The target is a nuclear transport factor 2 family protein from Actinomycetes. The site in question is a surface where two helices and the short loop between them lie beside a strand, and the binder is an antibody Fv.

Target sequence: MPAAGVRRVADQYVTLMRAGRLDALDALMAPDVVRVAPLETGGDPVERRGTAQIVANADRLLADVEINAVDVDPPLLDDDRFAVRFRFDQTHTPTGARSSTTKLSLYTVTDGLISREEVFYYDAPQAVST

Starting design: VH: QVQLQESGPGLVKPSETLSLTCTVSGFSYNSDWIHWVRQAPGKGLEWLGVIDYDGDTFYNTPFTSRLTISVDTSKNQFSLKLSSVTAADTAVYYCARNQFGGTLHWGQGTLVTVSS VL: EIVLTQSPDFQSVTPKEKVTITCRASQSVSSGLHWYQQKPDQSPKLLIKHASTLHSGIPSRFSGSGSGTDFTLTINSLEAEDAATYYCQQSRTEGRTFGQGTKLEIK

Binder residues carry H: for the heavy chain or L: for the light chain and are numbered sequentially along each, while target residues have no prefix. At the start, CDR-H1 lies against the strand around Val70, H:Phe100 of CDR-H3 sits among hydrophobic side chains, and the light chain meets the charged residues Arg21, Asp23 and Asp26.

All structures and binding outcomes here are computed rather than measured. Each variant is made from, and compared with, the best design so far, called the working design.

Does the variant with L:V29I and L:R92Y gain or lose affinity for the target?

Prediction: It gains predicted affinity, and both changes enter the working design. In CDR-L3, L:Arg92 forms a salt bridge with Asp26 and a hydrogen bond to the backbone of Asp23. Tyrosine gives up both, but keeps the backbone hydrogen bond to Arg21 and the packing against Asp23 and Ala24. Meanwhile L:Ser30 picks up a hydrogen bond to Asp26, which may compensate. Position L:29 in CDR-L1 only grazes Asp23 with either side chain. The contacts do not clearly explain the gain, and neither change can be credited alone.

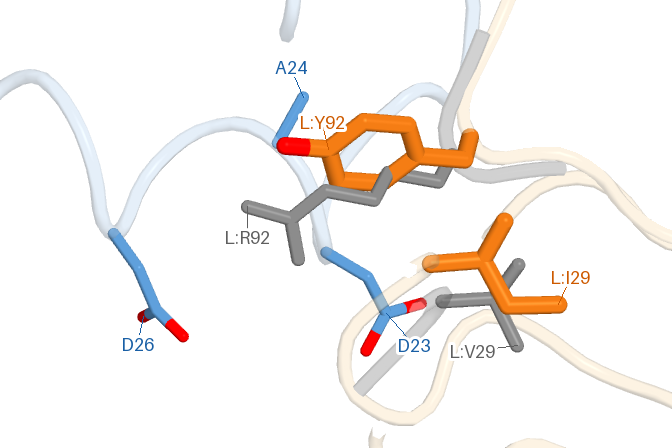
L:R92Y and L:V29I near Asp23, Ala24 and Asp26, with old side chains in gray, new ones in orange and target residues in blue. The close-ups each come from a single predicted structure, whose polar contacts are dashed; the discussion ignores those that don't recur across predictions.

Does the variant with H:Q99R and L:S31F bind the target less well than the working design?

Prediction: Yes, it is expected to bind less well, and it is set aside. H:Gln99 in CDR-H3 only brushes Glu66 and Asn68, whereas the longer, positive arginine forms a salt bridge with Glu66. In CDR-L1, position L:31 stays in marginal contact with Asp23. Nothing in these contacts accounts for the loss, but an added salt bridge evidently does not guarantee improvement.

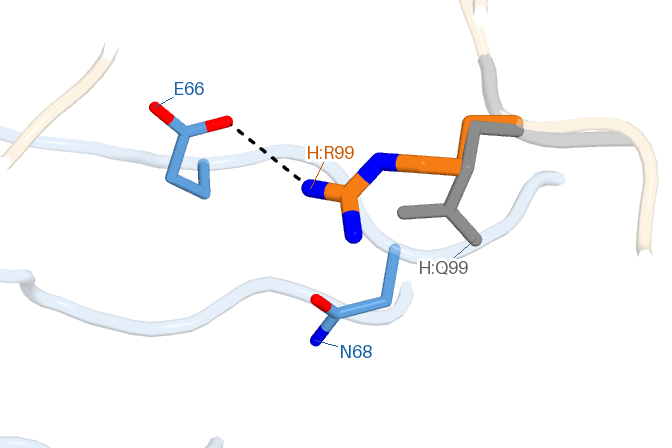
H:Q99R beside Glu66 and Asn68.

If H:G102Y were made, would binding to the target suffer?

Prediction: Yes, modelled binding would suffer greatly, so glycine stays. H:Gly102 in CDR-H3 makes a backbone-to-backbone hydrogen bond with Gly20 in the target's loop. With tyrosine, the binder cannot be placed reliably, so its new contacts are unknown. Two backbones this close probably leave no room for an aromatic ring, or the binder's loop may need glycine's flexibility.

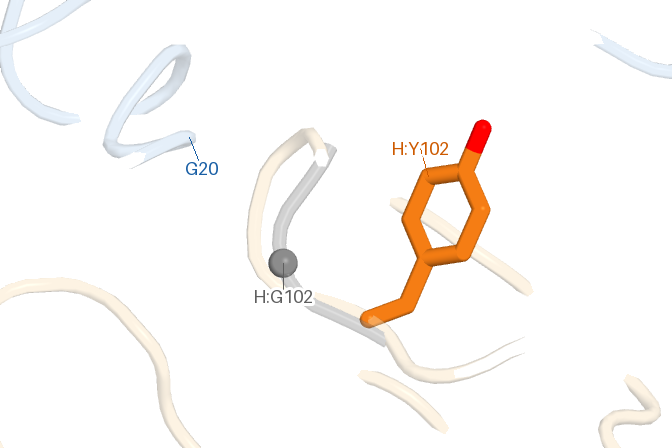
H:G102Y next to Gly20.

Is affinity gained or lost in the variant with H:N98Q and L:H55E?

Prediction: A great deal of computed affinity is lost, and the working design stands. Beforehand, H:Asn98 in CDR-H3 hydrogen-bonds to the backbone of Ala19, and L:His55 in CDR-L2 lies at the fringe of Glu66. The variant yields no trustworthy arrangement of the complex. A glutamate near Glu66 might be repelled, but the effects of the two changes cannot be separated here.

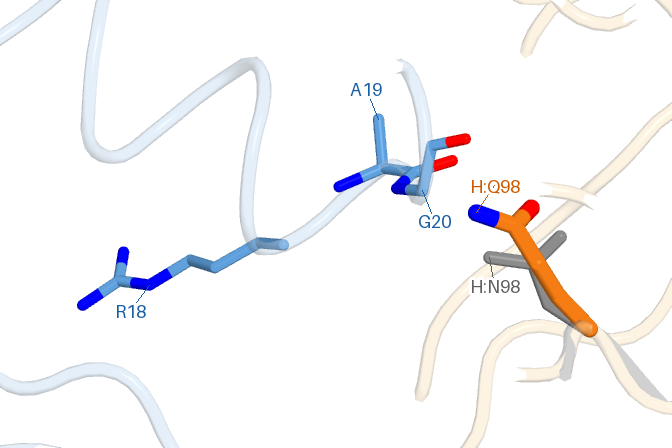
H:N98Q with Arg18, Ala19 and Gly20, the variant overlaid on the earlier design's pose.

Does the variant combining H:Y29F, H:G101K and L:Y92R bind less well than the working design?

Prediction: No, it is predicted to bind about as well, and the changes are not adopted. In CDR-H1, H:Phe29 keeps the tyrosine's packing against Ala69, Val70, Asp71 and Asp89, losing only Arg87, which suggests that the ring does most of the work. H:Lys101 in CDR-H3 skims Gly20 and Leu22 as glycine does, and now Leu62 too. L:Arg92 recovers its bonds to Asp26 and the Asp23 backbone, while the hydrogen bonds from L:Ser30 to Asp26 and from H:Trp33 to the Arg18 backbone disappear. These gains and losses may cancel.

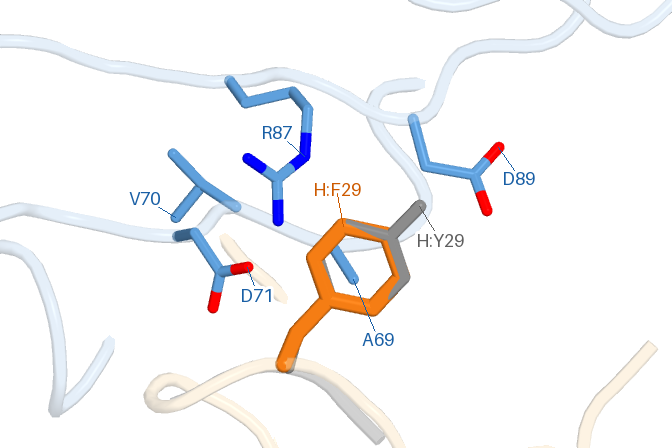
H:Y29F with Ala69, Val70, Asp71, Arg87 and Asp89.

If L:S31G, L:Y92P and L:R96K were made together, would binding suffer?

Prediction: Yes, predicted binding would fall sharply, and none of them is kept. L:Gly31 loses the serine's faint contact with Asp23. In CDR-L3, L:Pro92 retains the backbone bond to Arg21 but no longer rests against Asp23 and Ala24, and L:Lys96 fails to reproduce the arginine's hydrogen bond to the Ala19 backbone. H:Gly101 gains a backbone bond with Gly20, but L:Ser30 stops packing against Asp23, L:His50 loses its hydrogen bond to that residue, and the salt bridge from L:Glu94 to Arg21 breaks. The light chain's hold seems to loosen broadly.

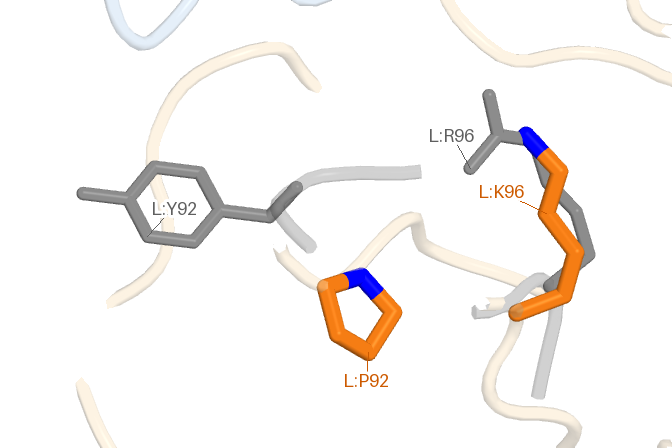
L:Y92P and L:R96K, with the old binder overlaid on the new pose and no target residues drawn.

Does the H:W33E variant gain or lose affinity for the target?

Prediction: It loses modelled affinity, so tryptophan remains. H:Trp33 in CDR-H1 covers Arg18 and Ala19 at the end of a helix and hydrogen-bonds to the Arg18 backbone. Glutamate keeps only the Ala19 contact and forms no salt bridge with Arg18. This spot appears to suit a broad ring that can donate a hydrogen bond better than it suits a negative charge.

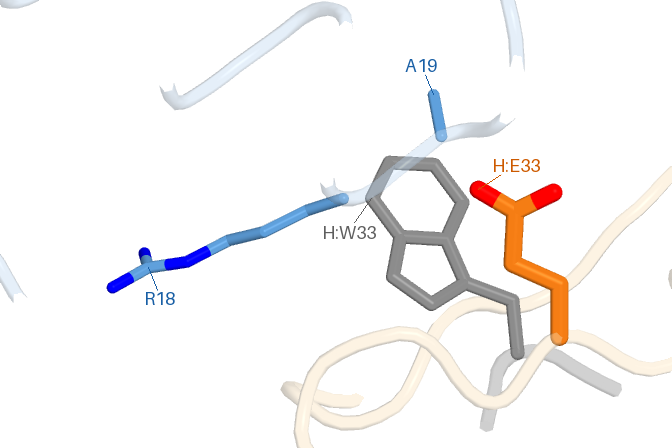
H:W33E beside Arg18 and Ala19.

Does the variant with L:I29V, L:Y92R and L:E94D bind less well than the working design?

Prediction: Yes, its computed binding is weaker, and it is dropped. L:Val29 grazes Asp23 just as isoleucine does. L:Arg92 again bonds to Asp26 and the Asp23 backbone, but loses the tyrosine's packing against Asp23. In CDR-L3, the shorter L:Asp94 keeps the salt bridge with Arg21 without packing against it. New hydrogen bonds link H:Gln99 to Glu66 and L:Ser56 to Thr93, while L:Ser30 lets go of Asp23 and Asp26, and L:Lys49 loses its salt bridge with Glu66. Two of these changes undo the first variant, which plausibly explains the decline.

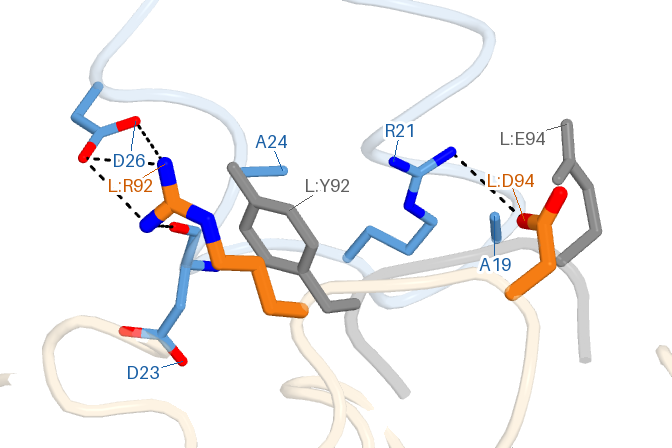
L:Y92R and L:E94D with Ala19, Arg21, Asp23, Ala24 and Asp26.

If H:N98Q, L:T53S and L:S91G were made, would binding to the target suffer?

Prediction: No, binding would actually be expected to improve, and this becomes the working design. The binder shifts on the target. H:Gln98 preserves the hydrogen bond to the Ala19 backbone, so glutamine is tolerated in this setting. In CDR-L2, L:Ser53 packs against and hydrogen-bonds to Asp59, where threonine had no lasting contact. In CDR-L3, L:Gly91 replaces the serine's glancing contacts with a backbone bond to Arg21.

Elsewhere, H:Phe100 adds Gly20 and Leu62 to its neighbors and H:Gly101 bonds to the Gly20 backbone. H:Tyr29 gives up its packing against Asp71, and H:Asn30 its Arg18 packing and backbone bond to Asp71. Removing the side chain at L:91 may let both CDR3 loops settle closer, though this variant alone cannot establish that.

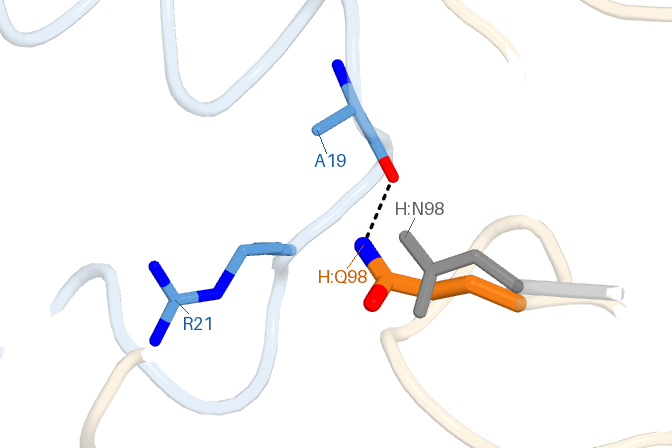
H:N98Q with Ala19 and Arg21, the old binder overlaid on the new pose.

Does the variant with L:S31F alone gain or lose affinity?

Prediction: It gains predicted affinity, and the change is carried forward. L:Ser31 has no stable partner in the current pose, whereas phenylalanine reaches Ala52 on a target helix, probably adding useful nonpolar contact. The same change was earlier part of a poorer variant, but both the pose and the accompanying sequence were different there.

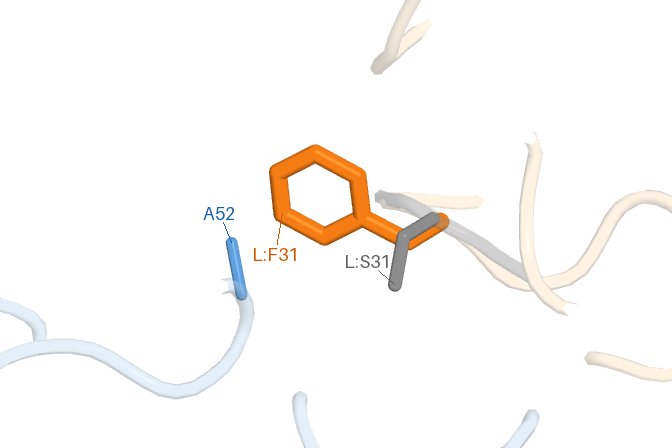
L:S31F next to Ala52.

Does the variant with L:S53T and L:E94D bind less well than the working design?

Prediction: No, it is modelled to bind about equally well, and the working design is unchanged. L:Thr53 makes the same hydrogen bond and packing with Asp59 as serine, suggesting that this contact depends on the pose and that either hydroxyl side chain serves. L:Asp94 forms a salt bridge with Arg21, which glutamate now scarcely reaches, with no evident net benefit.

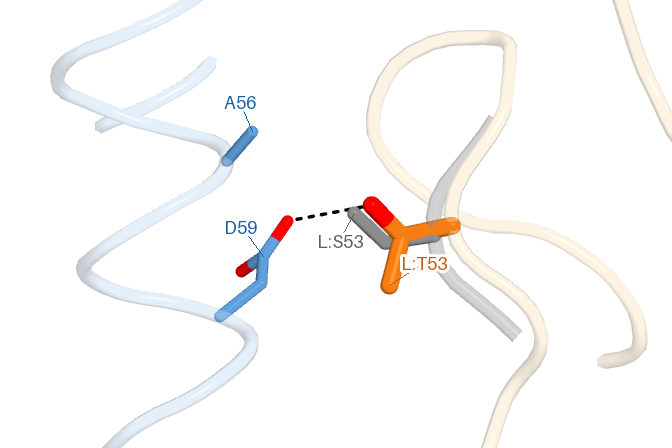
L:S53T beside Ala56 and Asp59.

If L:G91S were made, would binding suffer?

Prediction: Yes, computed binding would suffer severely, so glycine is retained. Serine trades the backbone bond to Arg21 for a hydrogen bond to Asp23. That aspartate loses its bonds with H:Gly101 and L:His34, and L:Ser30 no longer packs against Asp26. New links from L:Ser56 to Asp64 and from L:Glu94 to Arg21 do not make up the difference. This single change isolates the importance of L:Gly91, where even a small side chain seems to disturb the network around Asp23.

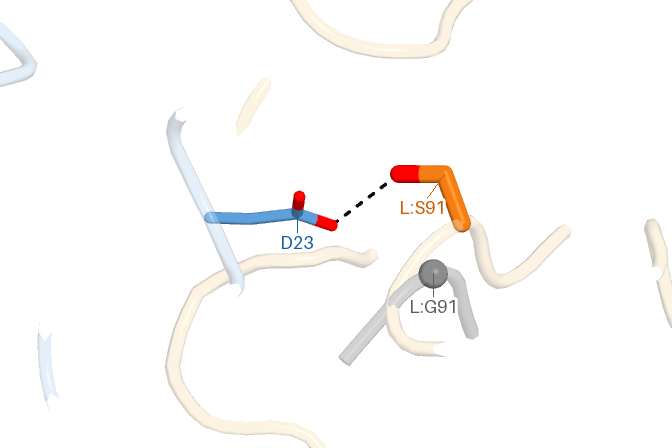
L:G91S next to Asp23.

Is affinity gained or lost with L:E94D by itself?

Prediction: Neither; expected affinity is essentially unchanged, and glutamate stays. Aspartate again turns a marginal contact with Arg21 into a salt bridge. The attraction may be offset by the cost of drawing two charges away from water. Together with the earlier pairing, this suggests that L:S53T is also close to neutral.

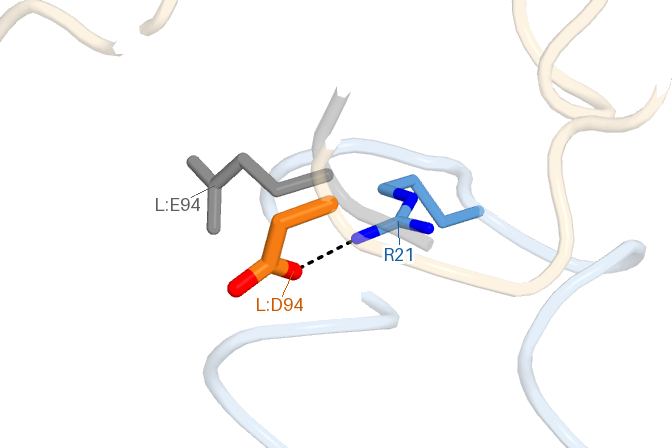
L:E94D next to Arg21.

Does the variant with H:S28I, H:F100L and L:Y92V bind less well than the working design?

Prediction: Yes, it is predicted to bind far less well, and it is discarded. In the working design, H:Ser28 in CDR-H1 only skirts Asn68 and Ala69. H:Phe100 nestles among Met17, Gly20, Leu22, Leu62, Ile67, Val70 and Phe88, and L:Tyr92 lies against Ala24 and Ala27 while its backbone bonds to Arg21. The variant's placement is too uncertain for contacts to be read. Shrinking two well-packed aromatic residues is a likely cause, but no single change can be blamed.

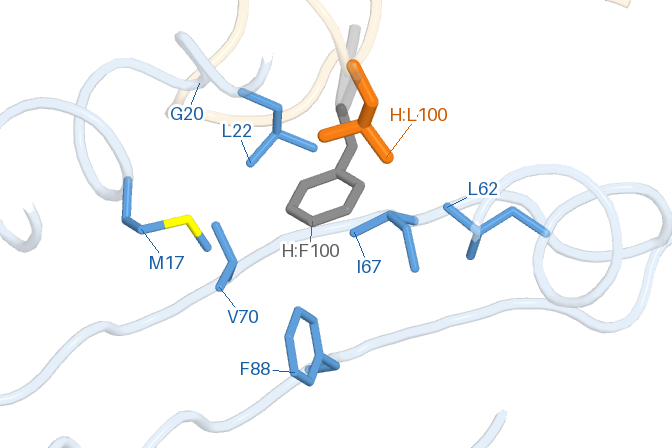
H:F100L among Met17, Gly20, Leu22, Leu62, Ile67, Val70 and Phe88.

The best design overall carries H:N98Q, L:V29I, L:S31F, L:T53S, L:S91G and L:R92Y. It is predicted to bind far better than the starting design, and its interface is modelled with confidence.

Final design: VH: QVQLQESGPGLVKPSETLSLTCTVSGFSYNSDWIHWVRQAPGKGLEWLGVIDYDGDTFYNTPFTSRLTISVDTSKNQFSLKLSSVTAADTAVYYCARQQFGGTLHWGQGTLVTVSS VL: EIVLTQSPDFQSVTPKEKVTITCRASQSISFGLHWYQQKPDQSPKLLIKHASSLHSGIPSRFSGSGSGTDFTLTINSLEAEDAATYYCQQGYTEGRTFGQGTKLEIK

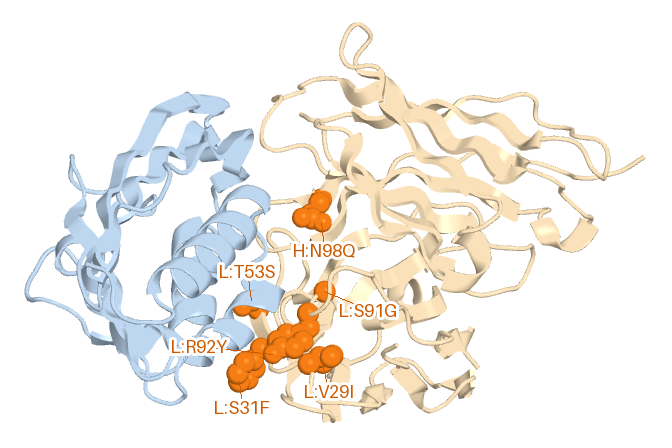
The whole final complex, with the target in pale blue, the binder in pale orange and side chains that differ from the start as orange spheres.

Against this target, the predictions favor a binder whose backbone fits closely around the stretch from Gly20 to Asp23. H:Gly101 and H:Gly102 bond to the target's backbone there, and the backbones of L:Gly91, L:Tyr92 and L:Thr93 hold Arg21. Single changes support glycine at H:102 and L:91 most strongly.

Around this center they favor aromatic side chains: tryptophan at H:33 over Ala19, phenylalanine at L:31 against Ala52 and, on evidence from combined changes only, phenylalanine at H:100 in the hydrophobic patch and tyrosine at L:92. Polar side chains complete the modelled interface, with H:Gln98 at the Ala19 backbone, L:His34 at Asp23, L:Ser30 at Asp26, and L:His50 plus serine or threonine at L:53 meeting Asp59.

The predictions argue against adding side chains at H:102 or L:91, putting an acid at H:33, or stripping several packing contacts at once. They also give little reason to pursue extra salt bridges, since no variant that adds one to Arg21, Asp26 or Glu66 improves predicted binding.